# Designing a nanobody against a glycosyl hydrolase

Our target is a glycosyl hydrolase from Alphaproteobacteria, possibly a single domain of it.

Target sequence: MPLPEDETINALVSAASLPTRLYAALPSGIWESQDAGVVWSQRSSASALAVAVHPTNADHVVAVTGNGLFESRDGGANWTALARA

Starting nanobody, numbered sequentially along the chain: QVQLVESGGGLVQAGGSLRLSCAVSGRLYSKDVMGWFRQAPGKEREFVATIIVSTGTTLYADSVKGRFTISRDTAKNMVFLQMNSLKIEDTALYYCAVIAFIPLPGTGKYRYYRYWGQGTQVTVSS

Computed backbone of the complex, before any changes:
């Protein structure tokens, strides 16, 4: 699916090790693309302000959300709290 | 404000080749992606091939790998799809597309837009 076009992208990052992998932080959550932004999947519904991806592991992601700081090691399929808000 | 005009479609025999062209007008940004999609009758539009503006990194659908090649002429702001070893199942309306991430100046934030051409028909006969 596309990203929501009525939202501002708060952060947009690509994985250095896999430049076709993108993560976007939006008010609607964390969104992930495996094809450089052609198709997107929503990986978290928590309103997101920032996202970062590990330089050598495209599945290792940290997100700043309204619910706190979260880590994923599987490309956003599962999230573990590092710090709750 | 991106406009896209496709050309180069037509009727071709299976096993043949065809080259599609897309003229792109408007401003492109470094995170933008250019590419080709296709839609066969009764099917949803599907991804074919893309190229990232800033890096030139290409990505292909599995169904076209090894047969199709996307390329770009940055001086003329054009994108191409070379289609070789064409099959009957490649018959579709082929769209040029831009997936745009437009920066909001001074903020580090973006707006997301998708731009489509009108399409060019490719028909592969046996």
């Amino acid at each position: 699916m596309p990203l929501p076009e009525d939202e501002t992208i708060n952060a947009l990052v690509s994985a250095a090790s896999l430049p076709t992998r993108l993560y976007a932080a939006l008010p609607s959550g964390i969104w992930e693309s495996q094809d450089a932004g052609v198709v997107w999947s929503q990986r978290s519904s928590a309103s997101a302000l920032a996202v970062a991806v590990h330089p050598t592991n495209a599945d290792h992601v940290v997100a700043v959300t309204g619910n706190g700081l979260f880590e994923s090691r599987d490309g956003g399929a599962n999230w573990t709290a590092l710090a709750r808000a | 404000q991106v406009q896209l005009v496709e050309s180069g479609g037509g009727l071709v025999q299976a096993g043949g080749s065809l080259r599609l062209s897309c003229a792109v007008s408007g401003r492109l940004y470094s995170k933008d992606v250019m590419g080709w999609f296709r839609q066969a009758p009764g099917k949803e539009r599907e991804f074919v091939a893309t190229i990232i503006v800033s890096t030139g990194t290409t990505l292909y659908a599995d169904s076209v790998k090894g047969r199709f090649t996307i390329s770009r002429d940055t001086a003329k702001n054009m994108v191409f799809l070379q289609m070789n070893s064409l099959k009957i199942e490649d018959t579709a309306l082929y769209y040029c597309a831009v997936i745009a991430f437009i920066p909001l100046p001074g903020t580090g934030k973006y707006r997301y837009y998708r731009y489509w051409g009108q399409g060019t028909q490719v028909t592969v006969s046996s």

Every structure and binding outcome we discuss comes from a computer prediction, and none from an experiment.

## Round 1: F101Y/R111S/Y112L

We begin with F101Y/R111S/Y112L, all in CDR3, and by the model this design is far less likely to bind than the start. Originally, the binder's Phe101 rests against the target's Ile9, Leu12 and Trp40. Our Arg111 hydrogen-bonds to the target's Thr8 and Glu5 backbone, and our Tyr112 covers its Pro2, Leu3 and Glu5. The variant has no reliable pose, and we cannot tell which mutation is responsible. We keep the start.

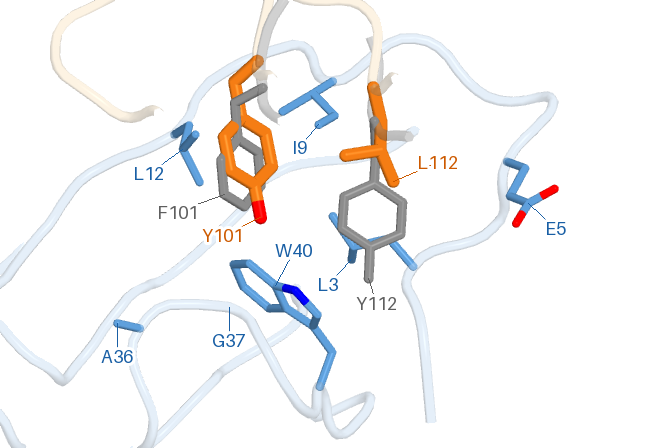
F101Y and Y112L near the target's Leu3, Ile9, Leu12 and Trp40, with old side chains gray, new ones orange and target residues blue. Dashes in these pictures mark polar contacts in a single prediction; only those that persist from model to model count as bonds in the text.

## Round 2: Y110N

Y110N, also in CDR3, is predicted to be very harmful. The binder's Tyr110 pairs backbone to backbone with the target's Ile9 and packs against Ile9 and Leu12. With asparagine, the model cannot place the nanobody with confidence. Asparagine could make the same backbone bond, so the likely loss is the ring's cover over those hydrophobic residues. Tyrosine stays.

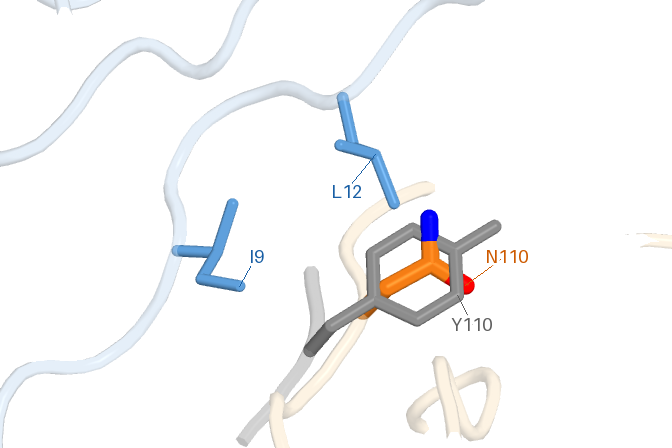
Y110N beside the target's Ile9 and Leu12.

## Round 3: L104R

With L104R, the nanobody is predicted to bind more weakly. Leu104 in CDR3 only grazes the target's Thr8, whereas arginine hydrogen-bonds to it. Elsewhere, our Ile99 gains contact with the target's Gly37, and our Arg111 loses its bond to the Glu5 backbone. That exchange does not clearly explain the decline, but notice that a new hydrogen bond need not improve a design. We leave it behind.

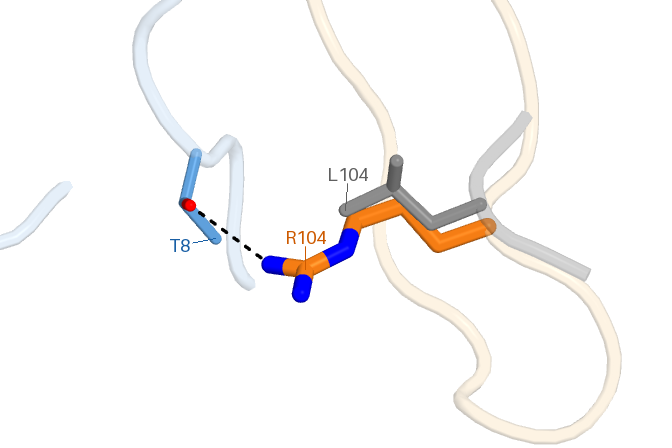
L104R next to the target's Thr8.

## Round 4: R111K

R111K is predicted to be harmless, ranking about level with the start. Lysine still lies against the target's Thr8 but gives up arginine's hydrogen bonds to Thr8 and the Glu5 backbone. Those bonds appear dispensable, at least while a long, positive side chain remains. With nothing gained, we keep arginine.

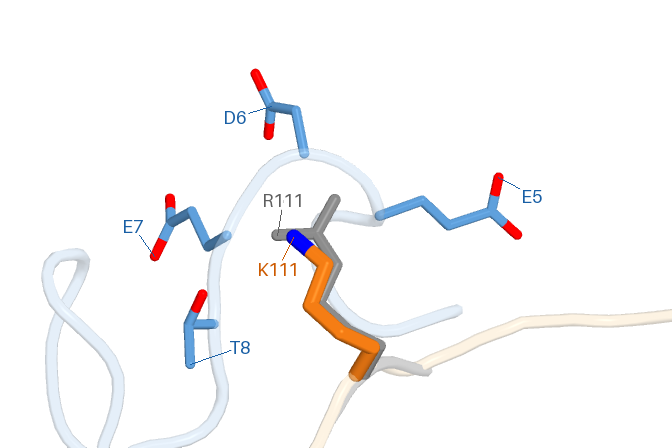
R111K alongside the target's Glu5, Asp6, Glu7 and Thr8.

## Round 5: R114D

Next comes R114D, which the model finds much less likely to bind. Arg114, late in CDR3, touches the target's Pro2 and forms a salt bridge with Glu5. With aspartate there is no dependable pose. We have put a negative charge near the acidic run of Glu5, Asp6 and Glu7, so repulsion is a reasonable suspicion, as is simply losing the positive charge. We discard it.

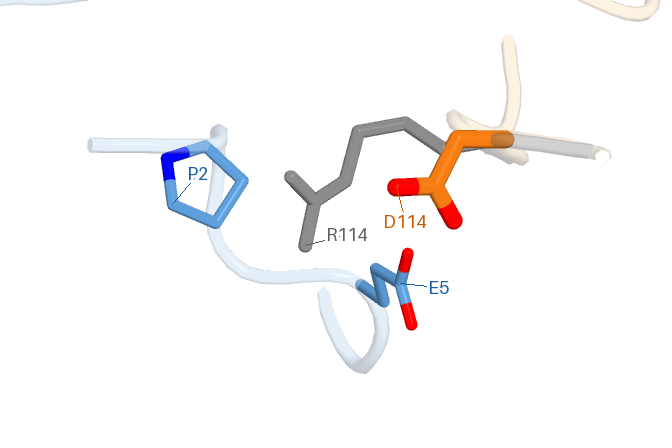
R114D laid onto the earlier design's pose, near the target's Pro2 and Glu5.

## Round 6: F101Y

F101Y on its own leaves predicted binding essentially unchanged. Tyrosine preserves the packing on the target's Ile9, Leu12 and Trp40, and adds a hydrogen bond to Trp40. The shared aromatic ring seems to be what counts. This also suggests that round 1 owes its outcome to the other mutations, or to the combination. Phenylalanine remains.

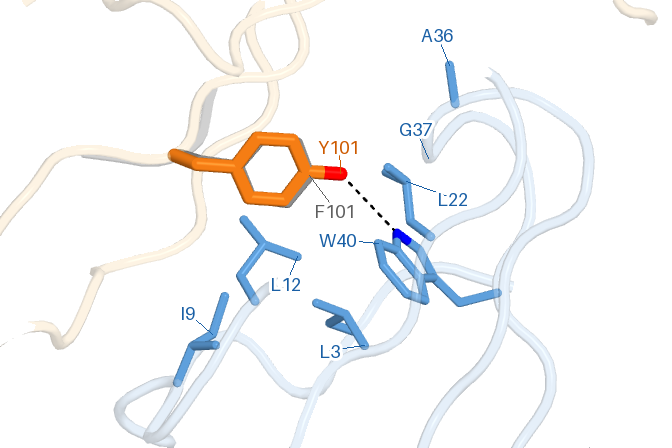
F101Y among the target's Leu3, Ile9, Leu12, Leu22 and Trp40.

## Round 7: R114I

For R114I, the prediction is much weaker binding. Arginine's salt bridge to the target's Glu5 and its contact with Pro2 give way to an uncertain pose. Isoleucine is neutral, so repulsion cannot be the whole story at this position. Both replacements remove a long, positive side chain. The start remains the best design so far.

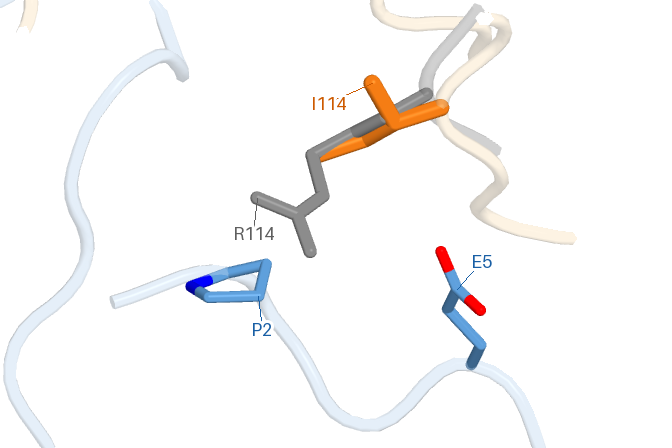
R114I near the target's Pro2 and Glu5.

## Round 8: Y112F

Y112F is predicted to be harmful. Phenylalanine still meets the target's Leu3 and Glu5, but no longer reaches Pro2. Only a hydroxyl is missing, so its extra reach or polarity may suit this partly charged surface, although we see no hydrogen bond from it. We hold on to tyrosine.

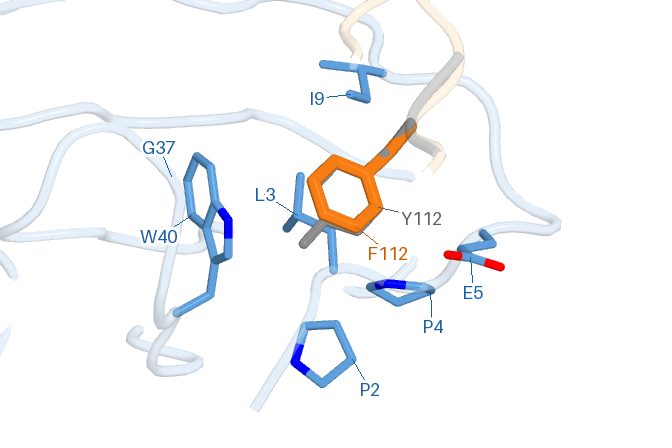
Y112F with the target's Pro2, Leu3, Pro4 and Glu5.

## Round 9: T57I

Now we move to CDR2 with T57I, and the model makes this design more likely to bind. Threonine only brushes the target's Thr20, while isoleucine packs against Pro19. A larger hydrophobic side chain plausibly makes better use of proline's nonpolar ring. This becomes the best design so far.

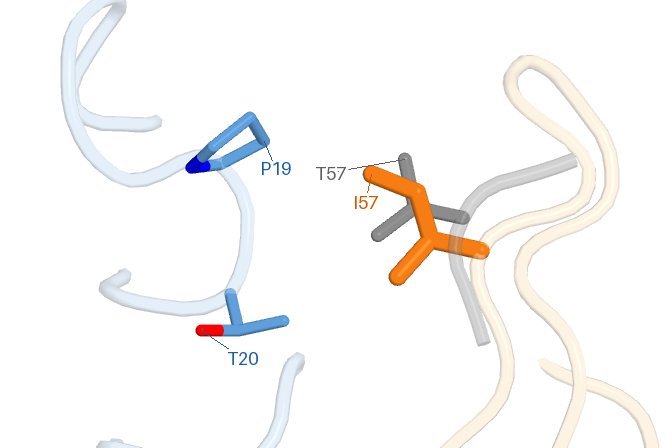
T57I beside the target's Pro19 and Thr20.

## Round 10: I57S/R111K/R114V

Against that design, I57S/R111K/R114V is predicted to bind far more weakly. Beforehand, our Ile57 sits on the target's Pro19, Arg111 contacts Glu7, Thr8 and the Glu5 backbone, and Arg114 touches Pro2 and pairs with Glu5. Afterwards, the model settles on no pose. Since R111K alone was tolerated, we might suspect the lost charge at 114 and the smaller residue at 57, but we cannot separate them. None is kept.

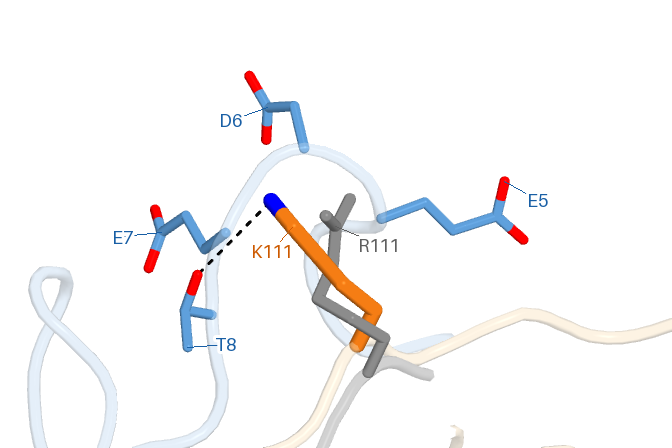
R111K beside the target's Glu5, Asp6, Glu7 and Thr8.

## Round 11: V33T

V33T, in CDR1, is predicted to be helpful. Valine packs on the target's Ala36, and the similarly sized but more polar threonine hardly meets it. Meanwhile, our Phe101 picks up the target's Leu22. A small adjustment of CDR3 might be involved, but the contacts leave the reason unclear. The best design so far now carries V33T/T57I.

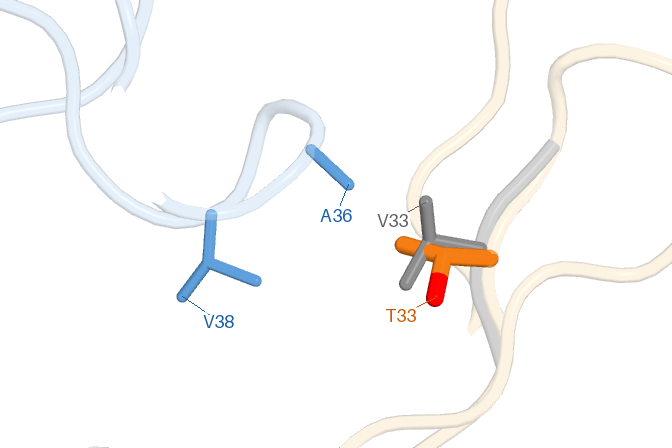
V33T near the target's Ala36 and Val38.

## Round 12: K31D

Staying in CDR1, K31D makes the nanobody less likely to bind, by the model. Lys31 lies against the target's Leu12, which aspartate scarcely reaches. Remember that lysine has a long hydrocarbon stem. Losing that stem may be the cost, or reversing the charge against an acidic target may be. We retain lysine.

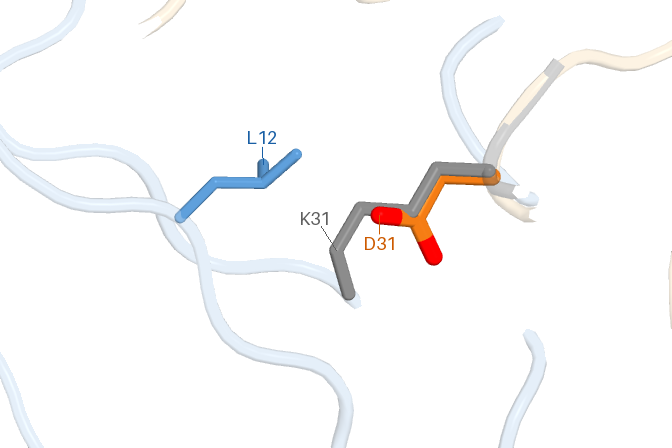
K31D next to the target's Leu12.

## Round 13: R114M

The model predicts R114M to be very harmful. In the best design so far, Arg114 touches the target's Pro2 and holds Glu5 through both a salt bridge and a hydrogen bond from its own backbone. Methionine keeps only the backbone bond. Because methionine is long and flexible but neutral, we can infer that length does not substitute for charge. Arginine stays.

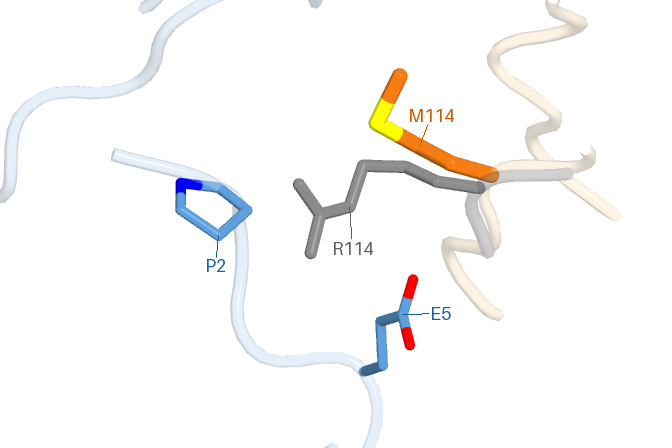
R114M by the target's Pro2 and Glu5.

## Round 14: L104N/Y113W/R114P

Much weaker binding is predicted for L104N/Y113W/R114P. Our Leu104 and Tyr113 make only glancing contact with the target's Thr8 and Glu5, respectively, while Arg114 engages Glu5 closely. The variant yields no trustworthy pose. Proline lacks both a positive charge and a backbone NH to donate, which makes it a natural suspect, though the other mutations may contribute. We set all three aside.

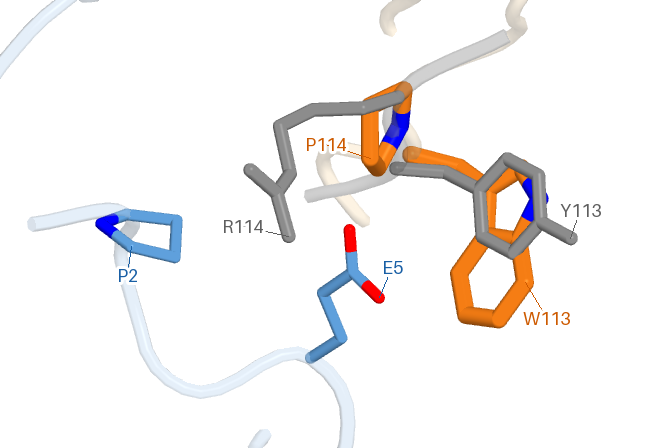
R114P and Y113W laid onto the earlier design's pose, near the target's Pro2 and Glu5.

## Round 15: I99R/Y113R/R114K

With I99R/Y113R/R114K, all in CDR3, the nanobody is predicted to bind far more tightly. Where Ile99 simply touches the target's Gly37, arginine hydrogen-bonds to that backbone and packs on Val38. Where Tyr113 skims Glu5, arginine bonds to the Glu5 backbone. Lys114 keeps its own backbone bond to Glu5, but loses the salt bridge and the Pro2 contact.

Elsewhere, our Phe101 trades the target's Leu22 for Leu3, our Thr50 leaves Val38, and our Tyr112 leaves Pro2. So neither the salt bridge nor Pro2 is indispensable. Position 114 stays positive, however, and the loop gains charge overall, which may suit this acidic target. We cannot credit any one mutation, and we carry all three forward.

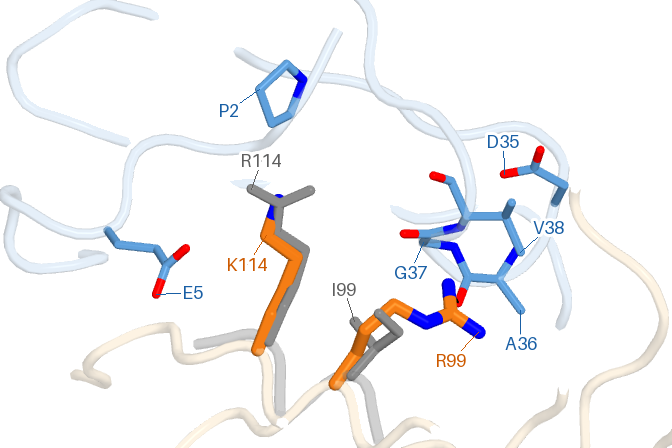
I99R and R114K with the target's Pro2, Glu5, Gly37 and Val38.

## Round 16: L59N/R111F/Y112V

By the model, L59N/R111F/Y112V is much less likely to bind than the best design so far. Before the change, our Leu59 in CDR2 packs on the target's Thr20 and Asp35, Arg111 lies against Glu7, and Tyr112 covers Leu3 and Glu5. After it, the pose is unreliable. As in round 1, we lose the charge at 111 and the ring at 112 together, and either could matter, as could Leu59. These mutations are dropped.

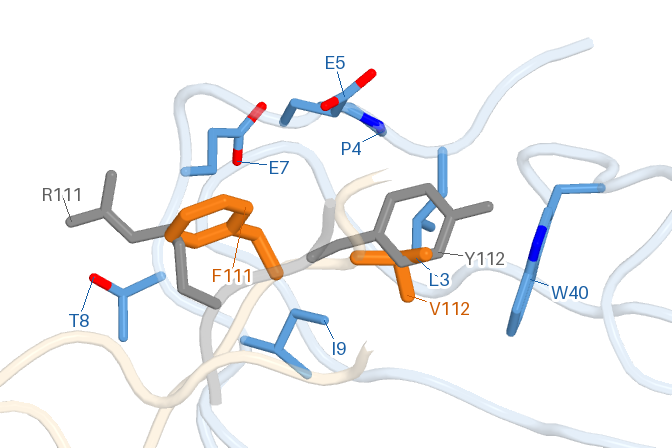
Y112V and R111F laid onto the earlier design's pose, near the target's Leu3, Glu5, Glu7 and Thr8.

## What this target wants from a binder

The best design overall comes from round 15 and carries V33T/T57I/I99R/Y113R/R114K. It is predicted to bind far more tightly than the start, with a confidently modelled interface.

Final sequence: QVQLVESGGGLVQAGGSLRLSCAVSGRLYSKDTMGWFRQAPGKEREFVATIIVSTGITLYADSVKGRFTISRDTAKNMVFLQMNSLKIEDTALYYCAVRAFIPLPGTGKYRYRKYWGQGTQVTVSS

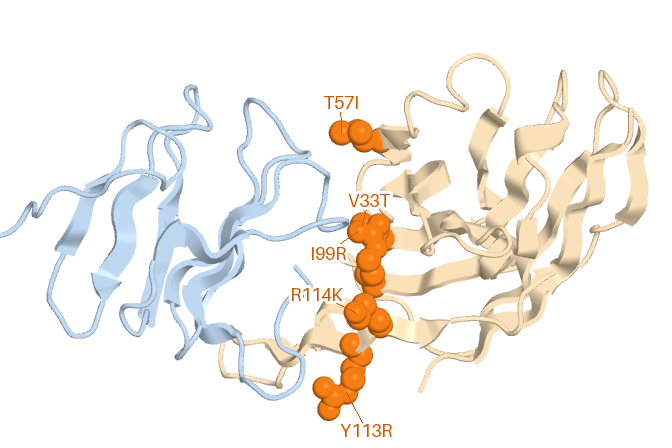
The whole final complex, with the target pale blue, the binder pale orange and side chains that differ from the start as orange spheres.

The predictions favor an aromatic core in CDR3. Binder position 101 takes phenylalanine or tyrosine against the target's Ile9, Leu12 and Trp40. Our Tyr110 covers Ile9 and Leu12 while pairing with the Ile9 strand, and tyrosine is preferred at 112, over Leu3 and Glu5.

Around that core, they favor positive side chains. These are arginine or lysine at 111, near the target's Glu7, and the combination of Arg99, Arg113 and Lys114, which bonds to the Gly37 backbone and to Glu5. Our Lys109 also lies along Thr8 and Asn10, though we never vary it.

Outside CDR3, the model prefers Ile57 on the target's Pro19, Lys31 on Leu12, and threonine at 33. Our Phe37 and Phe47 pack on Val38, Ile52 on Ala36, and Leu59 on Thr20 and Asp35, although none is tested alone.

Above all, the predictions argue against a neutral or acidic residue at 114 and against trading the ring at 110 for a small polar side chain. They also disfavor aspartate at 31 and phenylalanine at 112. And they give us no reason to add charge or hydrogen bonds indiscriminately, since arginine at 104 supplies both and is still predicted to weaken binding.